Scientist: A tyrosine sits on a loop of our target, a putative polyketide cyclase from Bacillota, facing the strands of a 93-residue minibinder.

Target sequence: MIIDLTTKVCQEEIEEWLNTKENKYIASGHIGTHLDTYLKSSIPLEYFKCKGVLIDVSEFANKREIEIKDVKHVDISQNSFILFRTSQIEKYRYGSKEYFHNHPQLSQELINYLINKKVNFIGIDCAGIRRGEEHGPADILCEENGIYVIENLCELNKIASSNFTVYTMWLDDSIATGLKCRVIVEQ

Starting binder: MKKKTDELSVFVYADGTVNIFATDPDLEGEFSSLEAAAKFLQSLIKKGAIIKDSNDNELSKEEVSELILKTFEEVLKKGKKVGIIKLKVIREE

Predicted starting complex, target first:
Amino acid sequence: MIIDLTTKVCQEEIEEWLNTKENKYIASGHIGTHLDTYLKSSIPLEYFKCKGVLIDVSEFANKREIEIKDVKHVDISQNSFILFRTSQIEKYRYGSKEYFHNHPQLSQELINYLINKKVNFIGIDCAGIRRGEEHGPADILCEENGIYVIENLCELNKIASSNFTVYTMWLDDSIATGLKCRVIVEQ
Amino acid sequence: MKKKTDELSVFVYADGTVNIFATDPDLEGEFSSLEAAAKFLQSLIKKGAIIKDSNDNELSKEEVSELILKTFEEVLKKGKKVGIIKLKVIREE
């Protein structure tokens, strides 16, 4: 069974948003489901196929940061794609103020924990793992350790198996800070 | 009068591009050049905002441009890909 985790984006909303941007090329890489590459890295090709790990935090993610205690009982293997379902994209339309406002976050301690687990990707169904001015530095910390953040995933509620594979497709771009990508689950 | 304080992280890249992250999305942006980023921040000052550096010193329009340029020069000198400036922006509501 194939599940597409890639967010569909309205073309009119994209055009309006891009018209506000000084650098439309760079800005366009941050629309919808994308990889953050603020160090302008080339991502290892072998990352395209990963074991998936789903952490459903939808019951509390809008009330507090996601912490180590929320994942400590889950077997997180090296080279996996860890997915956080916050339900932000299920509650609010992608692109709305409500979707971006005060979105859920991983605690700094949890980010360091995942770095030590040596995952390949951290995926989330909201606009990042840290918000505001902490967004870029958090993504760079992961990127420095060979871990790439994928934002604005959708349909995480449809993952029903604890044993599934994630396929991620992107095109490298050495000047971009965000790479549009397709993310698919096979369960 | 209420004042609103927003925190900014300004990423200055070795290729001369700049990204701004902020607590208010209206202050965020991706910029093609040091000059474009400087002009954006300077426009905030023109509209009455106060911009402070990490040492709580208020920056003039000229000092904002100089800080971006100095950061760029240090990025190149040290062989880094990016340098980060932390700023506060204070505006009346």

What surrounds that tyrosine?

Colleague: It is the target's Tyr38, with Leu39 and Lys40 following it. The site also includes the target's stretch from Glu133 to Ile140 and a patch from Glu22 to Ala27. All structures and outcomes here are computed, so they are plausible but untested.

Scientist: I claim the A36S, V82K candidate and the starting design bind about equally. True or false?

Colleague: False; predicted binding is far worse. The binder's Ala36 rests against the target's Glu22, and its Val82 grazes the target's Leu39 and Ile140. With the mutations, no reliable pose emerges. Lysine may be unwelcome beside those hydrophobic residues, but serine could also be responsible.

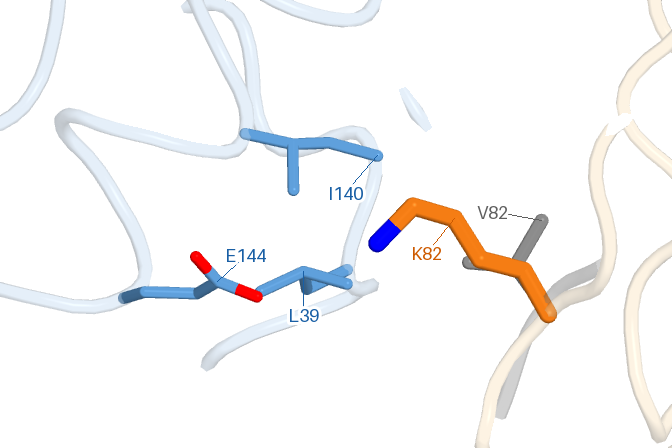
V82K is overlaid on the earlier pose near target Leu39, Ile140 and Glu144, with the old side chain gray, the new one orange and target residues blue. Dashes in these pictures mark polar contacts in a single prediction; the text goes by what most predictions agree on, which may be fewer bonds.

Scientist: Would F11W with F31H strengthen the binder's grip?

Colleague: No, the modelled grip weakens greatly. Originally, the binder's Phe11 lies against the target's Gly136, Pro137 and Ile140, and its Phe31 against the target's Glu22. The candidate cannot be placed with confidence. Tryptophan may be too bulky, or histidine too polar.

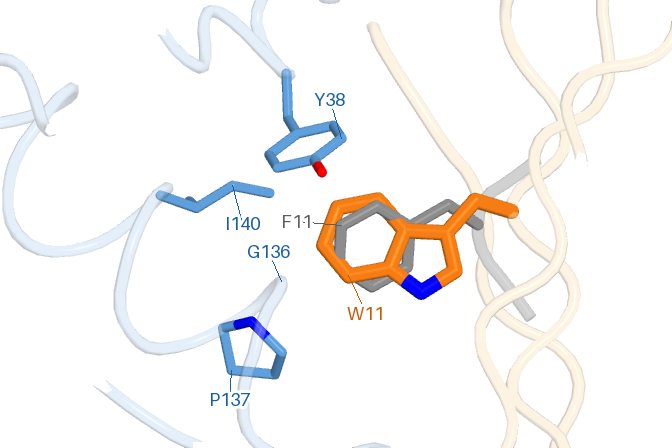
F11W is shown with target Tyr38, Gly136, Pro137 and Ile140.

Scientist: How would E7R with A22G change engagement with the target?

Colleague: It strengthens predicted engagement. Glu7, on the binder's first strand, puts a negative charge beside the target's Glu133. Arginine keeps the packing and removes that repulsion, a likely reason for the gain, though the mutations are not separated. Binder position 22 only brushes the target either way, and the binder's Phe21 loses touch with Glu133. This becomes the running best.

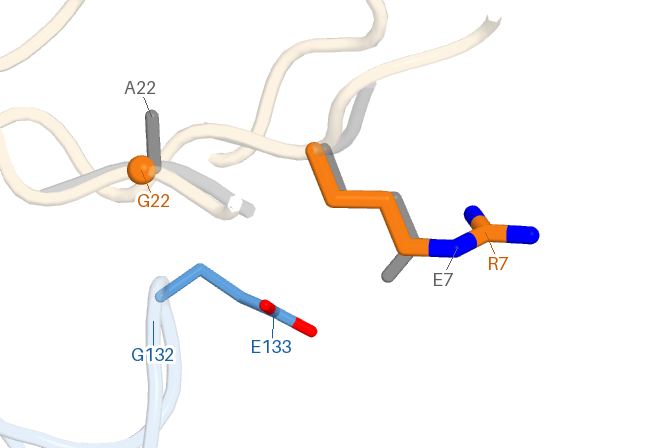
E7R and A22G are shown with target Gly132 and Glu133.

Scientist: Would adding Y13N and V82I make a stronger or a weaker candidate?

Colleague: Much weaker, the prediction suggests. The binder's Tyr13 hydrogen-bonds to the backbone of the target's Tyr38 and packs against Tyr38 and Lys40. The shorter asparagine hardly reaches Tyr38. The binder's Ile82 gains packing on the target's Leu39, but its Glu30 loses a backbone bond to the target's Asn23.

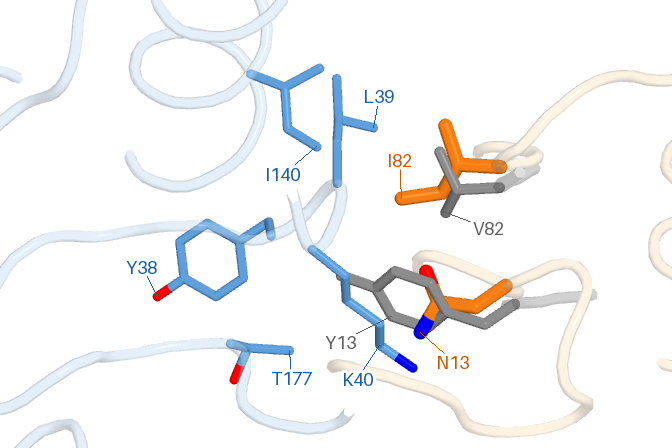
Y13N and V82I are shown with target Tyr38, Leu39, Lys40 and Ile140.

Scientist: True or false: D15Q with S32V makes it a weaker binder.

Colleague: True, it is predicted to be much weaker, with no dependable pose. In the running best, the binder's Asp15 forms a salt bridge with the target's Lys40, and its Ser32 hydrogen-bonds to the target's Glu22 and Asn23. Glutamine lacks the charge and valine the hydroxyl, so either loss could matter.

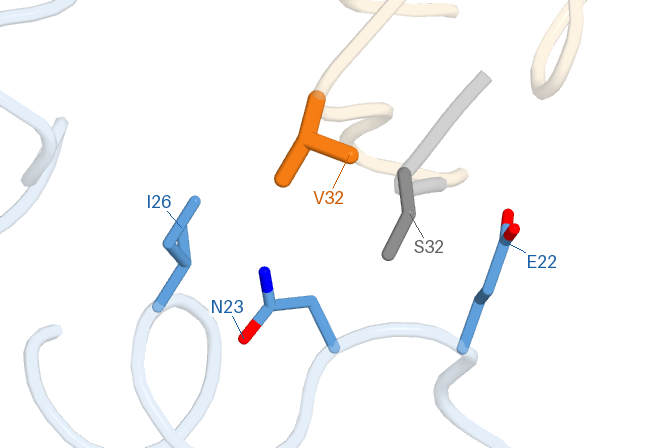
S32V is shown with target Glu22, Asn23 and Ile26.

Scientist: Hypothetically, would F11K with S32Y make binding worse or better?

Colleague: Far worse in the model, which finds no convincing arrangement. Lysine would bring a charge to the nonpolar surface that the binder's Phe11 covers. Tyrosine retains a hydroxyl, but probably holds it too far out to replace Ser32's bonds to the target's Glu22 and Asn23.

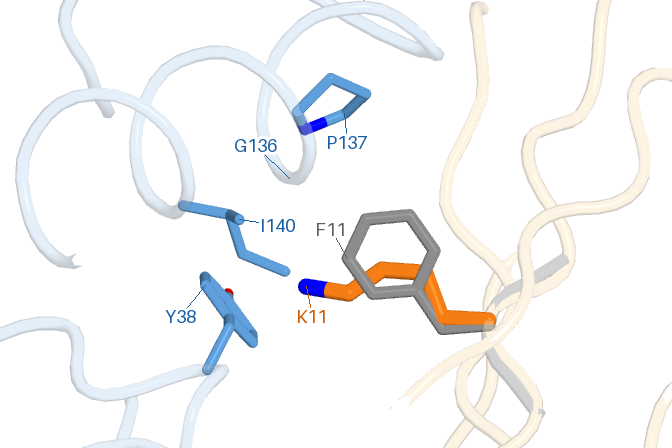
F11K is overlaid on the earlier pose near target Tyr38, Gly136, Pro137 and Ile140.

Scientist: Suppose I say the Y13I, F31Y candidate binds about as well as the running best. Is that true?

Colleague: No, its computed binding is far worse. The binder's Ile13 touches the target's Leu39, giving up tyrosine's hold on Tyr38 and Lys40, while its Tyr31 loses phenylalanine's contact with the target's Glu22. The pose shifts, and the binder's Ser9 lets go of the target's Glu133. New contacts elsewhere apparently do not compensate.

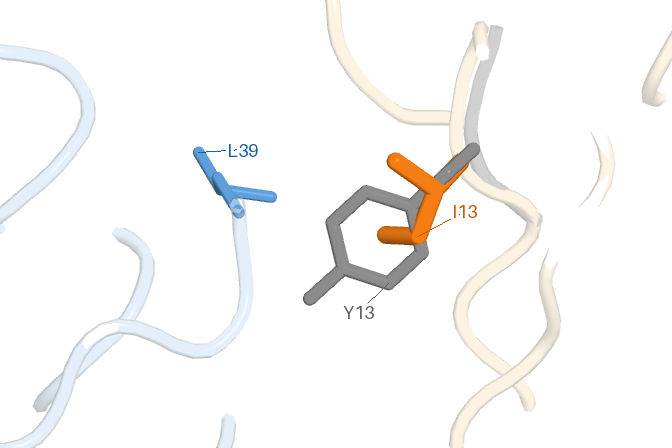
Y13I is shown near target Leu39, with the old binder overlaid on the new pose.

Scientist: Would R7Y with F21Y tighten the grip?

Colleague: No, the predicted grip is much looser. The binder's Tyr7 still leans on the target's Glu133, but has no positive charge. Phe21, on the binder's second strand, spans the target's Tyr38, His135 and Gly136, whereas tyrosine keeps only Tyr38, perhaps because its hydroxyl fits poorly. The binder's Ser9 also loses its bond to Glu133.

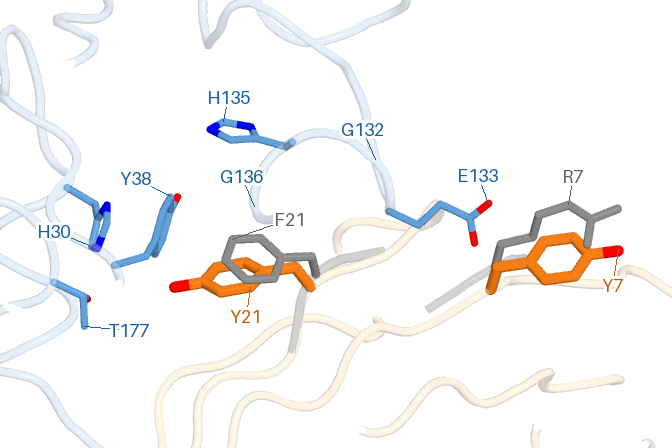
F21Y and R7Y are shown with target Tyr38, Glu133, His135 and Gly136.

Scientist: What would F11A with S43E do to engagement?

Colleague: It leaves predicted engagement about unchanged. Alanine gives up the binder's Phe11 packing, and its helix position 43 makes no lasting target contact either way. Some contacts with the target's Glu22 and Asn23 fade, while the binder's Ser9 gains the target's Pro137 and its Phe21 regains Glu133. The ring at 11 seems dispensable, but the running best stays.

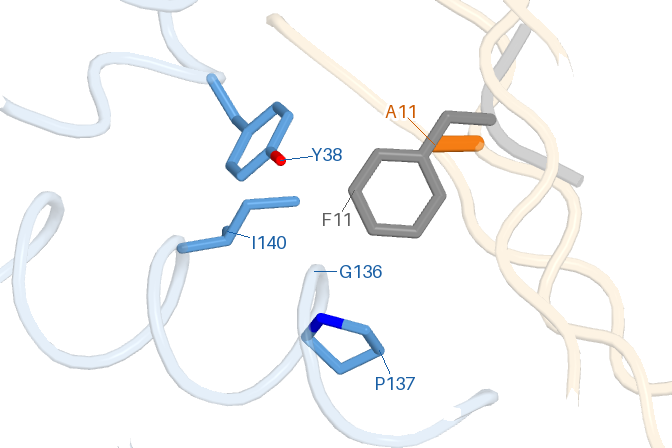
F11A is shown with target Tyr38, Gly136, Pro137 and Ile140.

Scientist: Is F11L with N19H a stronger or a weaker candidate?

Colleague: Stronger, according to the prediction. The binder's Leu11 keeps only the target's Ile140, a suitable hydrophobic partner, while Ser9 picks up the target's Pro137 and Phe21 regains Glu133. On the binder's second strand, Asn19 merely skims the target's Tyr38, but histidine packs its ring against it. Either mutation may contribute, and both carry forward into the new running best.

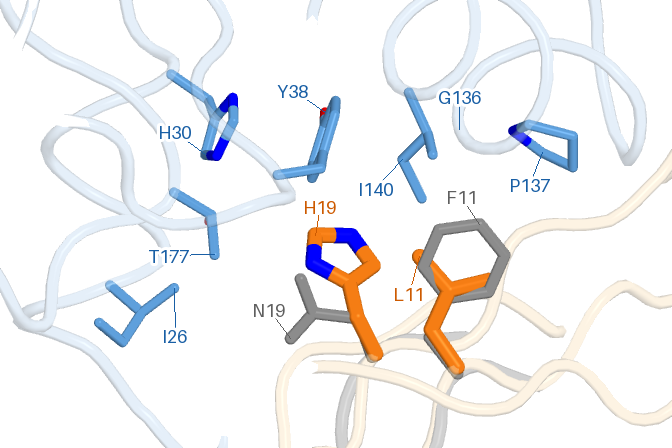
F11L and N19H are shown with target Tyr38, Gly136, Pro137 and Ile140.

Scientist: True or false: Y13F with E30D weakens binding.

Colleague: True, predicted binding falls sharply. The binder's Phe13 still packs on the target's Tyr38, but has no hydroxyl to bond with its backbone, and loses Lys40. Glu30, on the binder's third strand, bonds backbone to backbone with the target's Asn23 and rests on Ile26 and Ala27. The shorter aspartate makes only glancing contact here.

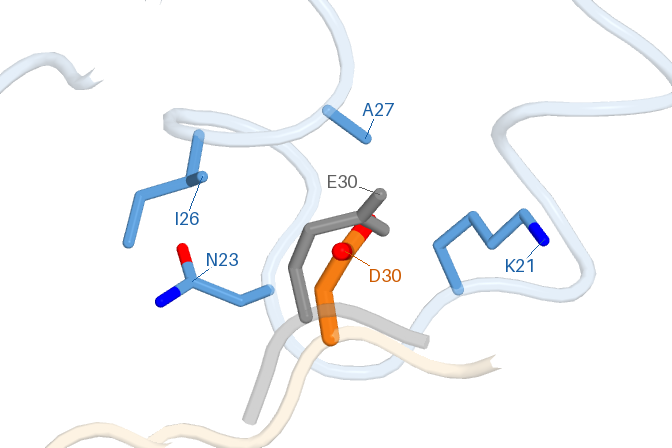
E30D is shown with target Lys21, Asn23, Ile26 and Ala27.

Scientist: Would R7M with T17E make binding worse or better?

Colleague: Much worse, in the model. In the running best, the binder's Arg7 now forms a salt bridge with the target's Glu133, and methionine keeps only the packing. Binder position 17 trades a hydrogen bond to the target's Lys40 for a salt bridge. That sounds attractive, yet the pose moves, and the binder's His19 and Glu30 lose contacts.

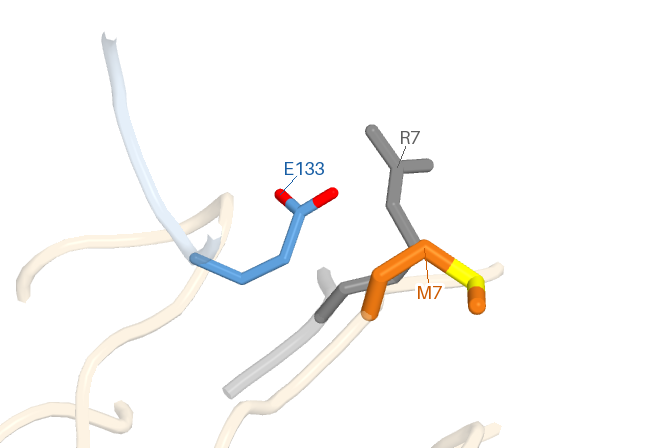
R7M is shown with target Glu133.

Scientist: My claim is that the F21W, E30D candidate matches the running best. True or false?

Colleague: False; it is expected to bind far worse. The binder's Trp21 keeps the target's Tyr38 and Gly136 but loses Glu133 and His135, and the binder's Ser9 and Leu11 lose packing too. This time Asp30 preserves glutamate's contacts, so suspicion falls on the larger ring, without proof.

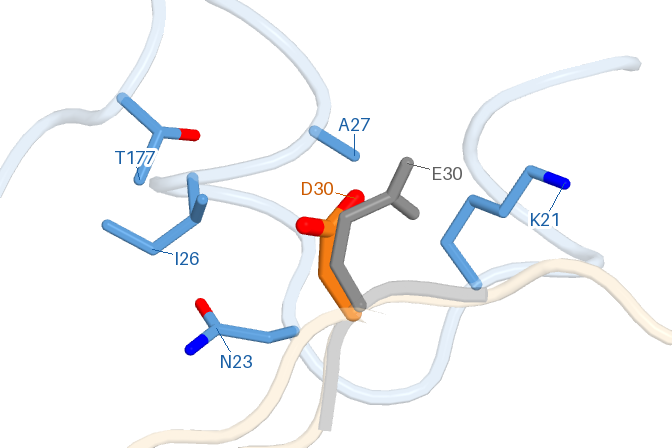
E30D is shown with target Asn23, Ile26, Ala27 and Thr177.

Scientist: Would E28I with K81M strengthen the grip?

Colleague: No, the computed grip weakens greatly. Both lie in binder loops: Glu28 just brushes the target's Gly132 and isoleucine makes no steady contact, while lysine and methionine at 81 both graze the target's Leu39. Elsewhere, the binder's Thr17 and Glu30 lose their bonds to the target's Lys40 and Asn23. The mutated residues' own contacts don't explain this.

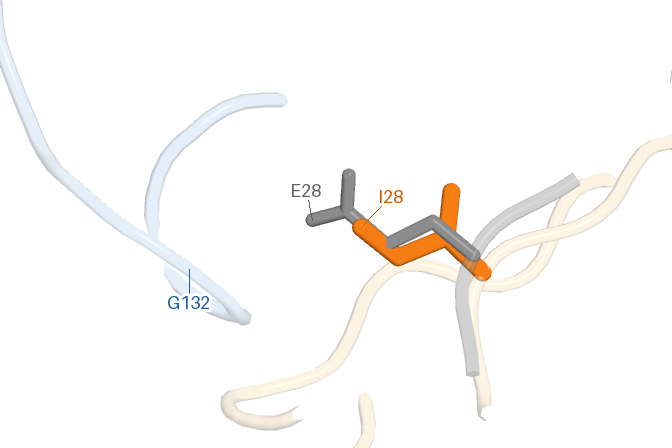
E28I is shown with target Gly132.

Scientist: How would R7E with F21W change engagement?

Colleague: It greatly weakens predicted engagement. The binder's Glu7 replaces the salt bridge to the target's Glu133 with a close pairing of like charges. Trp21 retains all of phenylalanine's partners here, so charge reversal is the clearer explanation, although tryptophan may contribute.

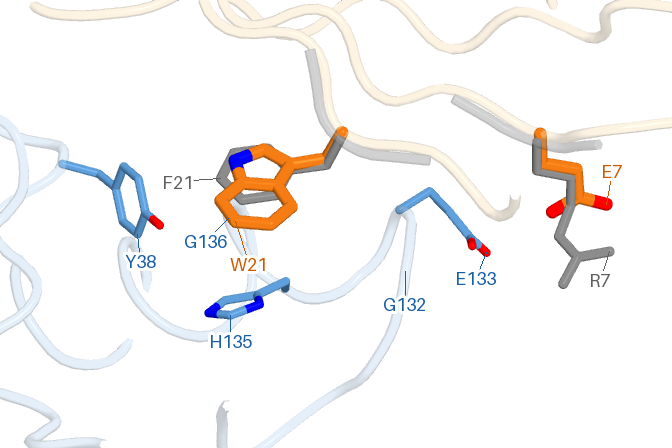
F21W and R7E are shown with target Tyr38, Glu133, His135 and Gly136.

Scientist: Which design is best overall?

Colleague: The one carrying E7R, A22G, F11L and N19H. It is predicted to bind better than the start, with a confidently modelled interface.

Its sequence: MKKKTDRLSVLVYADGTVHIFGTDPDLEGEFSSLEAAAKFLQSLIKKGAIIKDSNDNELSKEEVSELILKTFEEVLKKGKKVGIIKLKVIREE

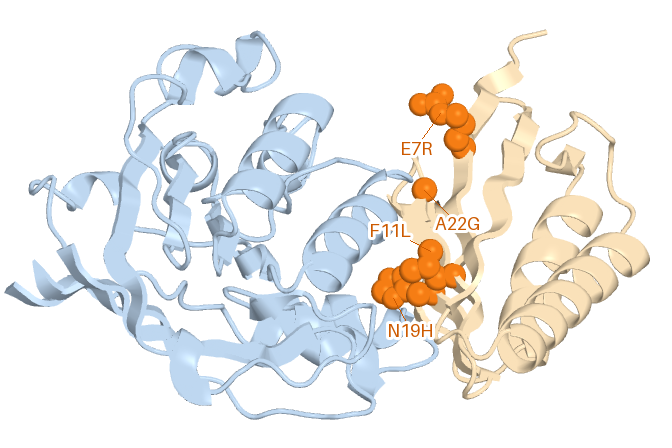
The final complex shows the target in pale blue, the binder in pale orange and side chains that differ from the start as orange spheres.

Scientist: So what does this target want from a binder?

Colleague: Mutations come in pairs, so individual preferences are inferences. Around the target's Tyr38, the predictions favor the binder's Tyr13, with both ring and hydroxyl, alongside His19 and Phe21. The target's Lys40 suits the binder's acidic Asp15 and hydrogen-bonding Thr17. The target's Glu133 favors a positive side chain at binder position 7, with Ser9 bonding to the Glu133 backbone. A modest hydrophobic residue such as leucine suits binder position 11, facing the target's Ile140. The binder's Glu30, Phe31 and small, polar Ser32 hold the target's patch from Glu22 to Ala27.

The predictions argue against losing the binder's positive charge at 7, placing tryptophan or lysine at 11, replacing Tyr13, enlarging Phe21 or putting bulkier residues at 32.